How does a binder hold a helical surface on which nonpolar side chains lie close to carboxylates? Covering the former sheds water favorably, but covering the latter is costly unless they are given polar partners. That was the problem posed by this site on a DUF4259 domain-containing protein from Rhodobacterales.

The target sequence was: MSAWGTGSFDNDGALDFLADYREGTAAVVETVLRDIANLDDGTYIEADAGQAAMVAGEVIAACHDNPSEALDEDMLADLQTHRAAVVENLDLIDYAVTAIPKVLASETSEVAEFWENASPEDAEKFQNNAADLLTRLGDIV

The starting binder was an antibody Fv: VH: EVQLQQSGAELVRPGALVKLSCKASGFTVNNNPIHWVKQRPEQGLEWIGWILPQFGFVIYDPRFRGKASITADTSSNTAYLQLSSLTSEDAAVYYCATGRGGNPRILDYWGQGTTLTVSA VL: DIQMTQSPSSLFASLGGKVTITCKASQDRLNTLAWFQHKPGKGPRLLIHYASKLRPGIPSRFSGSGSGRDYSFSISNLEPEDIATYYCLQFRYLKTFGGGTKLEIK

The two are predicted to dock like this:
């Protein structure tokens, strides 16, 4: 797993997802989250899928006018590239609040395992980032 | 092996507040969604919400917002359901449940239930 | 917001027989529907997940089918231990139980 920070955008999985999202349609947001949401219990989640899911959650939050305060204007514009399609698809919130807890489960997710084994400072920063994302998603309902 | 052990029956007065507990053994509640479900004889089962304890993240059915508060104490491996402003409509058996693996869609393991009686 | 209409509300059936219970959703559930067995004094037991997927350890005489808004649950070769109340659950973001079906066997 390659990451240079604890934020949702500080890794190669996030950059790969954002490239697909900017160049394509909102469908990648649904595909990434739905595939994880529909996994059978105990299925292991690889880092690239988990990293993409965290960014897909950030896209949903930003499109619903609840973006991370850490975003600059350019990143916010990128996340909002397909805003109308994201807001129109009411299933995305369901997929996000189902999938993201799975990504955060240490026994079955590479992302969760990586940060659990990081320094206490970095583990706490990751947890704070994840809690902030989940809160912003929950507020949309 | 995997068990959810709920607190004992409660008899409370209208207008009071009660806090029901659900202690896990054989797994940690920390990164597992813990659900609460209400059961009344004529109404059947009603889902209240779930908590992801590690992040303090809670989702409620809208019918229970303002009535229910779901919390957890990861150090004691226990989830809680707090009910406020009790009325006869709150008299029920309350269950906790989990599926493990962080999956909020699975309710494989259930506690034995806690009976709440509200007397005038 | 999702309504789950479960029918019938009660059933009488014979040992060795077959029963079918239905749930109708107010909106398409994309097969995110489960079936539970509930006996007095115990927590519910998850039998079937994703409309038709039998959980580990559940006898094959239990089955589920359906799609869209219409789902069915069947028990064949009824045994005395099958006396219970049965519930469907739609398990998308918010979860909604059906009204339940009380099964009696004589």
């Amino acid at each position: 797993m390659s990451a240079w920070g604890t934020g949702s955008f500080d890794n190669d999985g996030a950059l790969d997802f954002l490239a697909d999202y900017r160049e394509g349609t909102a469908a990648v947001v649904e595909t990434v989250l739905r595939d994880i949401a529909n996994l059978d219990d105990g299925t292991y989640i690889e880092a690239d899928a988990g990293q993409a899911a965290m960014v897909a959650g950030e896209v949903i939050a930003a499109c619903h006018d609840n973006p991370s305060e850490a975003l600059d204007e350019d990143m916010l514009a990128d996340l909002q590239t397909h805003r109308a399609a994201v807001v129109e698809n009411l299933d995305l919130i369901d997929y996000a609040v189902t999938a993201i807890p799975k990504v955060l489960a240490s026994e079955t997710s590479e992302v969760a395992e990586f940060w659990e084994n990081a320094s206490p400072e970095d583990a706490e920063k990751f947890q704070n980032n994840a809690a902030d994302l989940l809160t912003r998603l929950g507020d949309i309902v | 092996e995997v068990q959810l052990q709920q607190s004992g029956a409660e008899l409370v007065r209208p207008g009071a507040l009660v806090k029901l507990s659900c202690k896990a053994s054989g797994f940690t509640v920390n990164n597992n969604p813990i659900h609460w479900v209400k059961q009344r004889p004529e109404q059947g089962l009603e889902w209240i919400g779930w908590i992801l304890p590690q992040f303090g993240f809670v989702i409620y059915d809208p019918r229970f917002r303002g009535k229910a508060s779901i919390t957890a104490d990861t150090s004691s491996n226990t989830a809680y359901l707090q009910l406020s402003s009790l009325t006869s409509e709150d008299a029920a058996v309350y269950y906790c449940a989990t599926g493990r693996g962080g999956n909020p869609r699975i309710l494989d393991y259930w506690g034995q239930g806690t009976t709440l009686t509200v007397s005038a | 917001d999702i309504q789950m209409t479960q029918s019938p509300s009660s059933l009488f059936a014979s040992l060795g027989g077959k029963v079918t219970i239905t749930c109708k959703a107010s909106q398409d559930r994309l097969n995110t529907l489960a079936w539970f067995q509930h006996k007095p004094g115990k927590g519910p037991r998850l039998l079937i997940h994703y409309a038709s997927k039998l959980r580990p350890g559940i006898p094959s005489r239990f089955s589920g089918s359906g799609s869209g808004r219409d789902y069915s649950f069947s028990i064949s070769n009824l045994e005395p231990e099958d006396i219970a109340t049965y519930y469907c659950l739609q398990f998308r973001y918010l979860k909604t139980f059906g009204g339940g079906t009380k099964l009696e066997i004589k």

Every structure and every change in binding here was computed, not measured. The prefixes H: and L: mark the binder's heavy and light chains, and residues without a prefix are the target's. Numbering runs sequentially along each chain. Each trial made a substitution in the template, meaning the best design so far.

The first trial was H:I106W, and relative to the template it was predicted to strongly disfavor complex formation. H:Ile106, in CDR-H3, had only grazed Asp41. With tryptophan there, the complex could not be modelled with confidence, so it is only an inference that the indole was too bulky for the loop.

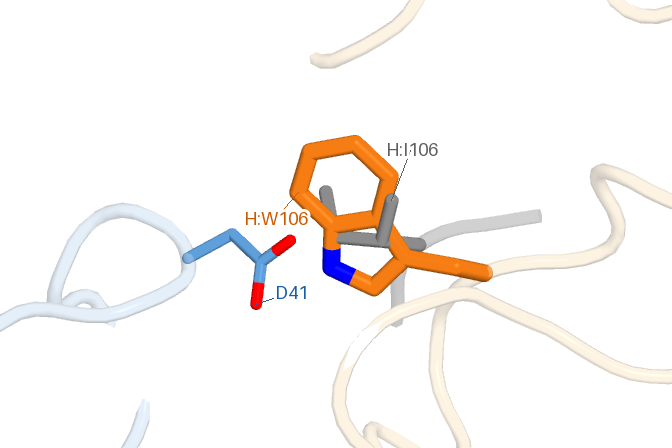
H:I106W is shown near Asp41, with the old side chain gray, the new one orange and the target's residues blue. Each close-up shows one of several predicted models, with close polar atoms joined by dashes; the text counts only contacts that most of the models share.

Next came H:L52S, whose expected effect on affinity was highly detrimental. H:Leu52, in CDR-H2, had rested against Pro101, and the serine variant yielded no reliable structure. A proline ring offers a nonpolar face, which a short hydroxyl side chain would probably cover poorly.

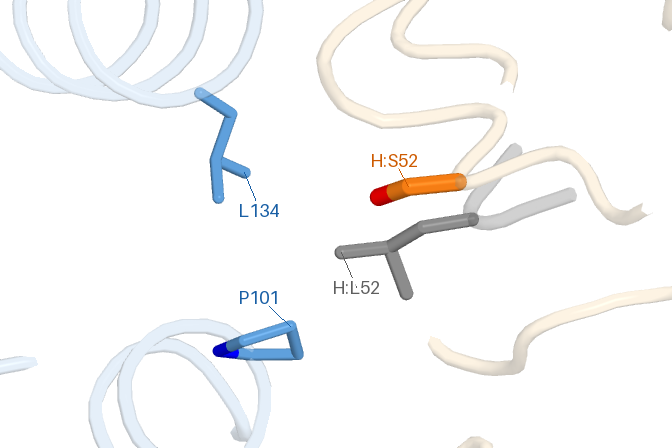
H:L52S is shown with the target's Pro101 and Leu134.

When L:L30R was introduced, the computed verdict for binding was severe impairment. L:Leu30, in CDR-L1, had brushed Asp91 and Tyr95. Arginine near an aspartate sounds attractive, but no dependable binding geometry emerged, and the leucine's faint contacts did not explain so large a loss.

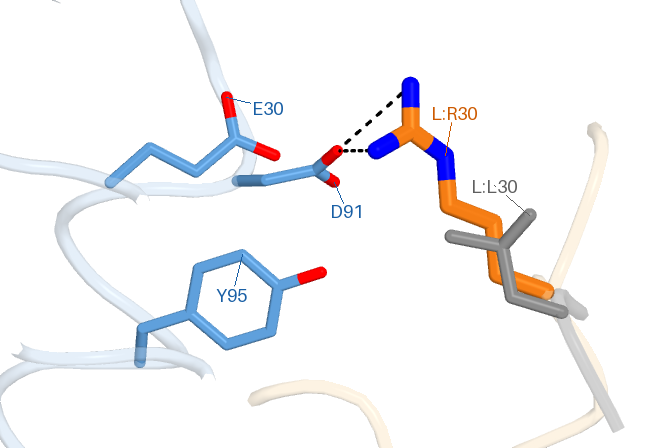
L:L30R is shown with Glu30, Asp91 and Tyr95 of the target.

With H:R105W on the binder, predicted binding went far down against the template. H:Arg105, in CDR-H3, had formed a salt bridge with Asp94, hydrogen-bonded to Asn38 and lain against Thr98. The tryptophan's placement was uncertain. An indole offers plenty of surface but no charge, so it presumably could not replace that polar network.

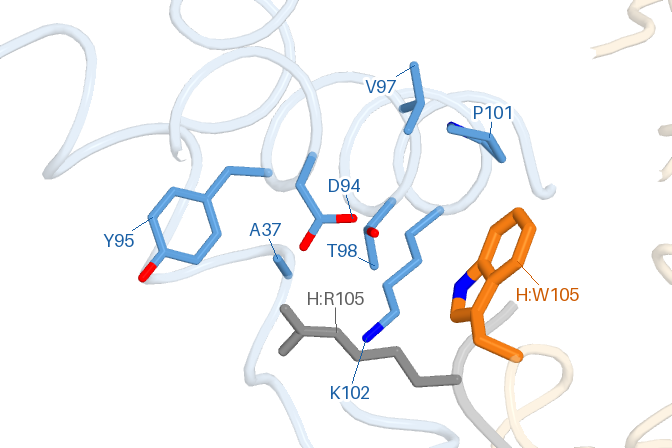
H:R105W is shown among target residues including Ala37, Asp94, Tyr95 and Thr98.

The binder was then altered by H:F55A, and its modelled grip was greatly loosened. H:Phe55, in CDR-H2, had nestled among Leu104, Gln127, Ala130, Ala131 and Leu134. The variant could not be placed convincingly, but a methyl group would likely leave most of this largely nonpolar patch uncovered.

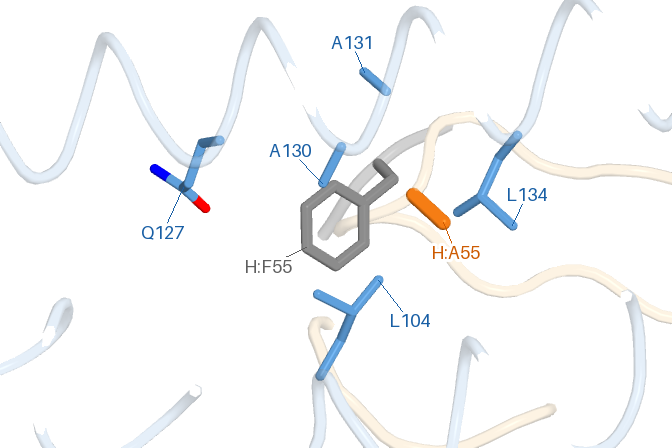
H:F55A is laid onto the earlier design's pose, with Leu104, Gln127, Ala130, Ala131 and Leu134.

Relative to the template, L:R55E seemed in the prediction to weigh heavily against complex formation. L:Arg55, in CDR-L2, had made a salt bridge with Asp41. No trustworthy arrangement was found for the glutamate variant, where the charge reversal plausibly turned attraction into repulsion.

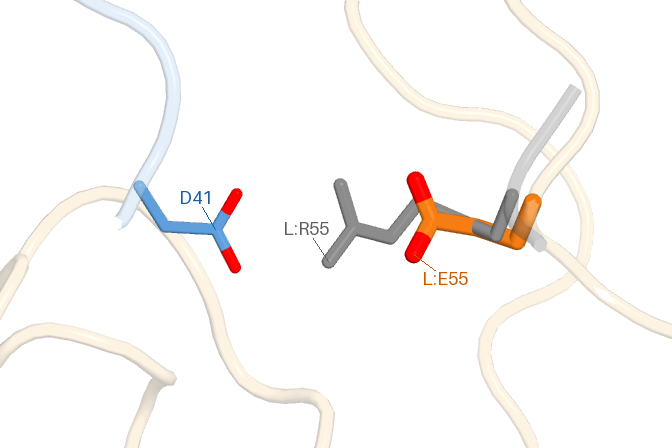
L:R55E is laid onto the earlier design's pose, beside Asp41.

For L:K53L, the expected effect on affinity was detrimental, though less so than in the preceding trials. L:Lys53, also in CDR-L2, had been just within reach of Asp40, and the variant's binding mode was unresolved. Charges attract without close contact, so the lysine may have been helping from the periphery.

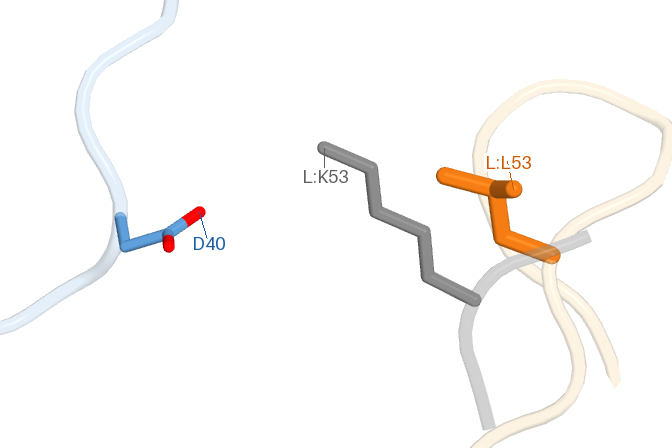
L:K53L is shown with the target's Asp40.

When H:L52G was introduced, the predicted verdict was a major impairment. Glycine had no side chain to replace the leucine on Pro101, and the model settled on no convincing complex. Together with the serine result, this suggested that the position needed nonpolar bulk.

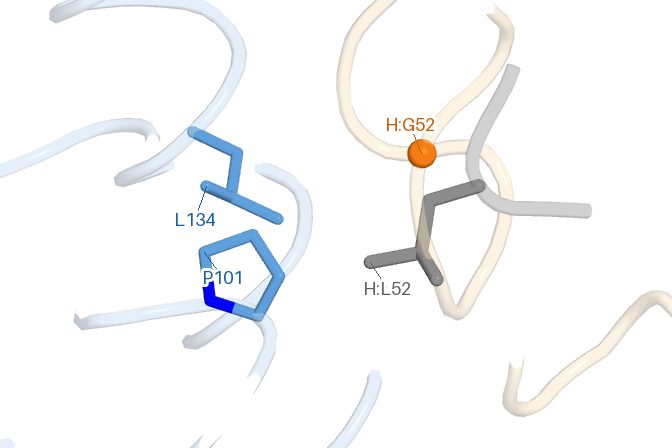
H:L52G is laid onto the earlier design's pose, with Pro101 and Leu134.

With H:Q54R on the binder, computed binding went far up against the template, which was still the starting design. H:Gln54, in CDR-H2, had simply leaned on Gln127. Arginine kept that contact and added hydrogen bonding to Gln127, involving both side chain and backbone. Its reach and its ability to donate hydrogen bonds probably suited this polar edge of the nonpolar patch. The substitution was carried forward into the template.

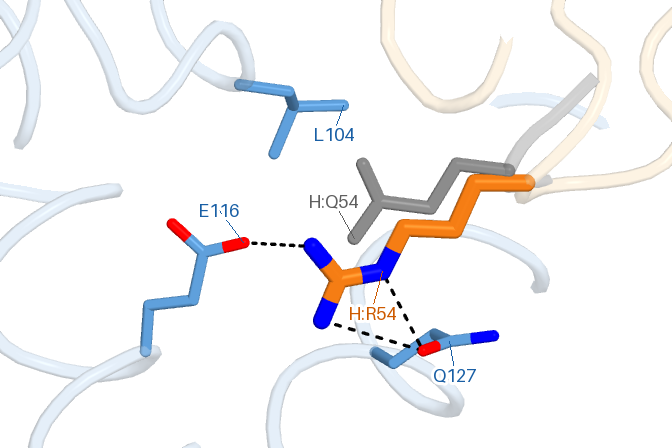
H:Q54R is shown with Leu104, Glu116 and Gln127 of the target.

That template was altered by H:R105E, and its predicted grip was loosened sharply. Glutamate still lay against Thr98, but the salt bridge to Asp94 and the hydrogen bond to Asn38 were gone, as was a contact between H:Asn31 and Ala105. As with tryptophan, the likely lesson was that this position needed arginine's charge and hydrogen bonding, and that filling the space was insufficient.

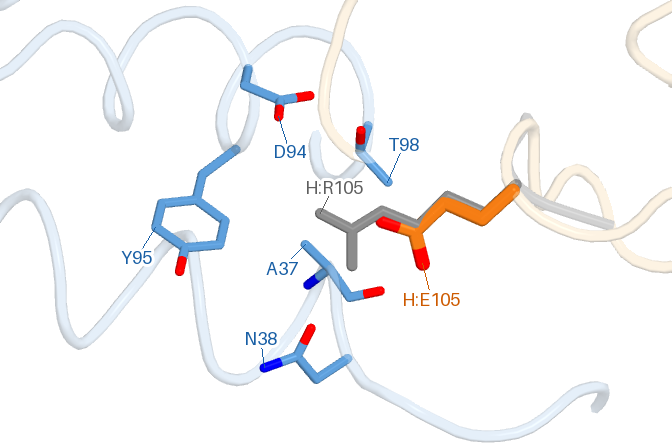
H:R105E is shown with Ala37, Asn38, Asp94, Tyr95 and Thr98.

H:I106W was then tried in the presence of H:Arg54, and was predicted to strongly disfavor complex formation. Tryptophan, like isoleucine, merely skimmed Asp41, while H:Arg54 even gained a hydrogen bond to the backbone of Leu104. These contacts did not account for the loss.

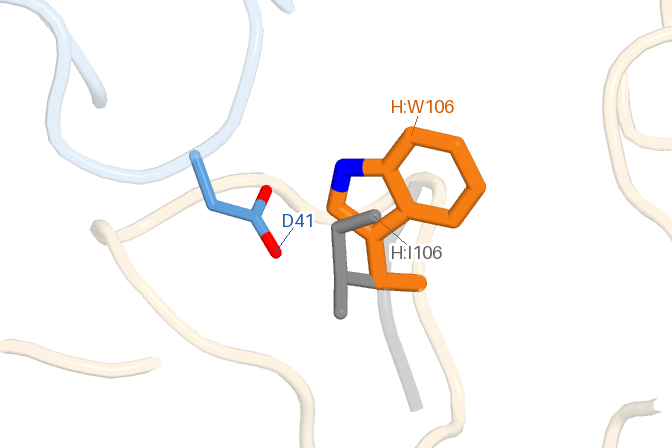
H:I106W is shown beside the target's Asp41.

For H:G102D, the expected effect on affinity was very detrimental. H:Gly102, in CDR-H3, had lightly touched Pro101, Lys102 and Ala105, and the variant gave no reliable complex. Aspartate might have paired with Lys102, but perhaps there was too little room, or the loop depended on glycine's backbone freedom.

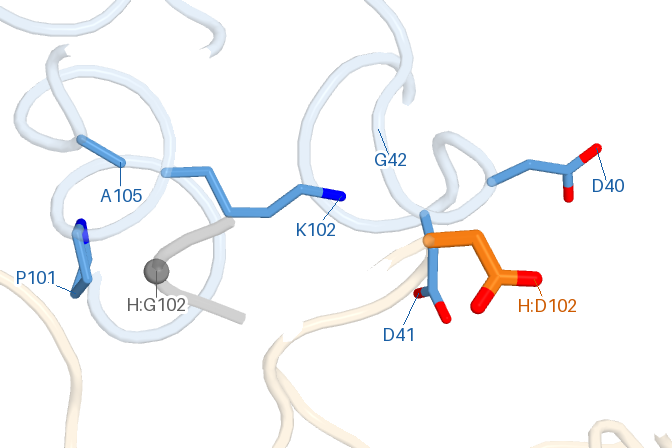
H:G102D is laid onto the earlier design's pose, with target residues including Asp41, Pro101, Lys102 and Ala105.

When L:T32G was introduced, the modelled verdict for binding was severe impairment. Neither threonine nor glycine at this CDR-L1 position kept steady contact with the target, yet the interface shifted. L:Arg55 lost its salt bridge to Asp41, and H:Asn31 left Ala105. In exchange, H:Asp108 no longer sat near the like charge of Asp41, H:Arg54 hydrogen-bonded to the backbone of Leu104, and L:Tyr93 met Ile93. The threonine may have mattered indirectly, by supporting the surrounding loops.

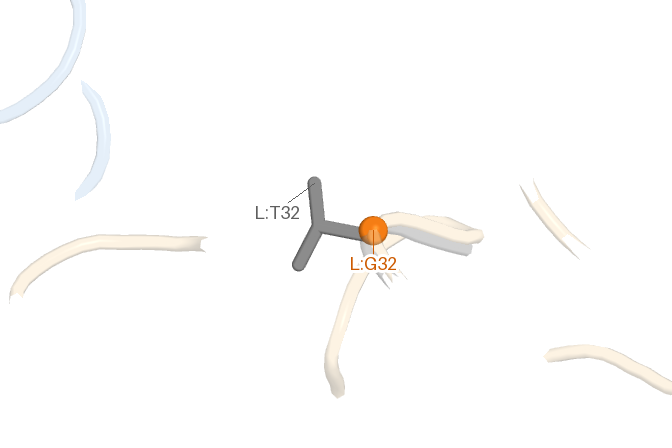
L:T32G is shown with the old binder laid onto the new pose, and no target residue close enough to draw.

With L:Y93A on the binder, predicted binding went up against the template. L:Tyr93, in CDR-L3, had contacted Asp94, Val97 and Val141, with a backbone hydrogen bond to Asp94. Alanine gave up Val97 but kept the rest, and both H:Ile59 and L:Leu94 gained contact with Val141. The hydrogen bond needed no ring, and removing the ring perhaps let those aliphatic neighbors close in. This substitution joined H:Q54R in the template.

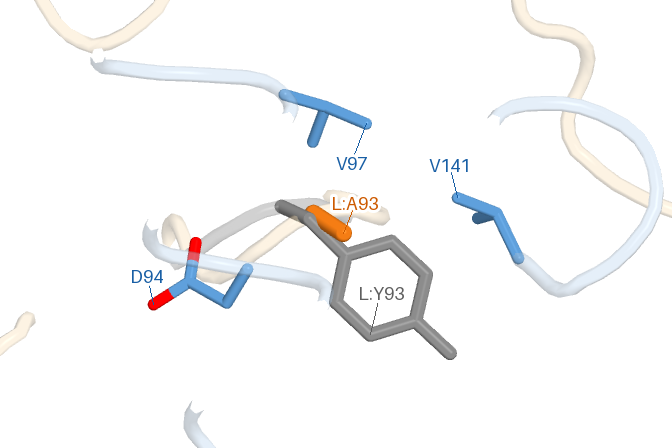
L:Y93A is shown with Asp94, Val97 and Val141 of the target.

This binder was in turn altered by H:I106W, and its computed grip was much loosened. Contact with Asp41 stayed marginal, and H:Phe57 gained contact with Val97, neither of which explained the result. A penalty that persisted across templates pointed tentatively to a poor fit within the antibody itself.

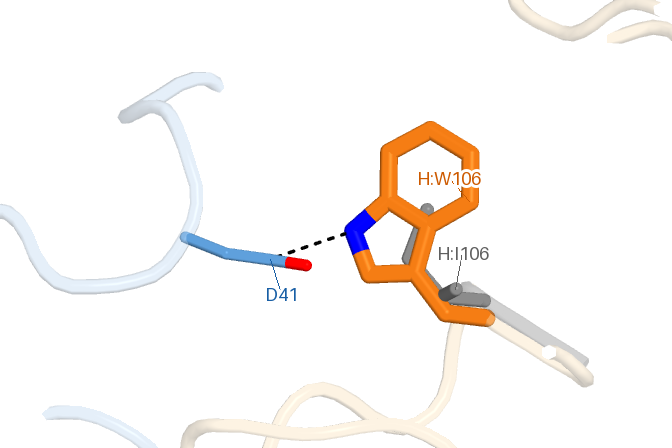
H:I106W is drawn with Asp41 of the target.

Relative to the template, H:G101K was predicted to disfavor complex formation by a wide margin. H:Gly101, in CDR-H3, had grazed Lys102, Ala105 and Thr108, whereas lysine grazed only Ala105 and Thr108. Elsewhere, H:Phe57 came away from Gly138 and H:Ile59 from Val97. A long cation near Lys102 may have nudged the binder out of position, through bulk or repulsion.

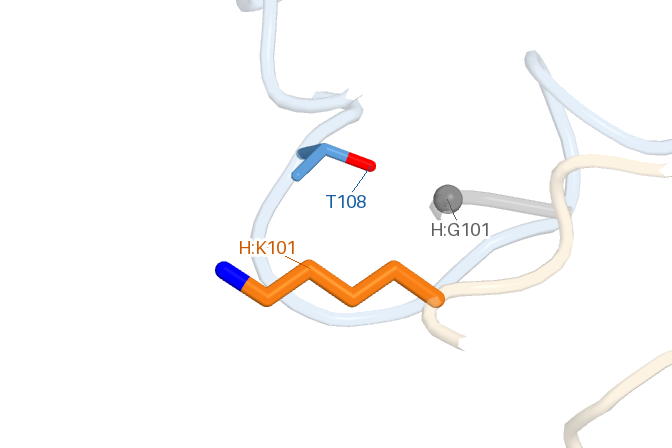
H:G101K is shown with the target's Thr108.

The best design overall was therefore H:Q54R + L:Y93A, predicted to bind far better than the start. Its interface was modelled with confidence, and there H:Arg54 also formed a salt bridge with Glu116.

Its sequence was: VH: EVQLQQSGAELVRPGALVKLSCKASGFTVNNNPIHWVKQRPEQGLEWIGWILPRFGFVIYDPRFRGKASITADTSSNTAYLQLSSLTSEDAAVYYCATGRGGNPRILDYWGQGTTLTVSA VL: DIQMTQSPSSLFASLGGKVTITCKASQDRLNTLAWFQHKPGKGPRLLIHYASKLRPGIPSRFSGSGSGRDYSFSISNLEPEDIATYYCLQFRALKTFGGGTKLEIK

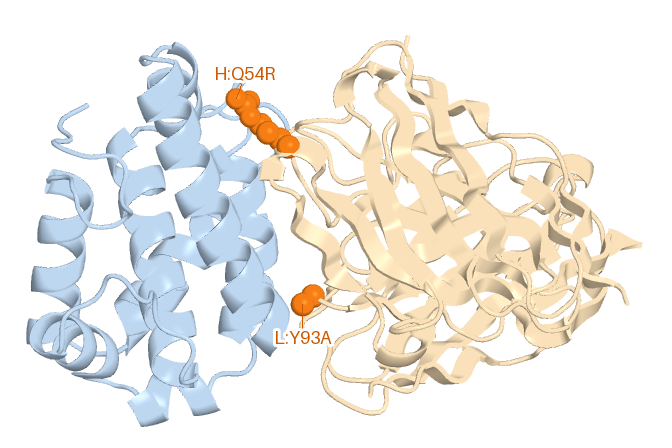
The whole final complex is shown with the target pale blue, the binder pale orange, and the side chains changed by H:Q54R + L:Y93A as orange spheres.

So what did this target want? The predictions favored substantial nonpolar side chains in CDR-H2, with H:Leu52 on Pro101 and H:Phe55 in the patch around Leu104 and Leu134. Around them they favored arginines facing acids and amides: H:Arg54 at Glu116 and Gln127, H:Arg105 at Asp94 and Asn38, and L:Arg55 at Asp41. L:Arg92, bridging Asp91 and Asp94, fitted that pattern but was never varied. Near Val141, the small L:Ala93 was preferred to tyrosine.

The predictions argued against shrinking the nonpolar anchors, and against removing or reversing positive charges near the target's acids, even at the peripheral L:Lys53. Yet added positive charge was unwelcome at L:Leu30 and H:Gly101. They also favored keeping H:Gly102 and L:Thr32, and avoiding tryptophan at H:Ile106, so a residue that scarcely met the target was not necessarily free to change.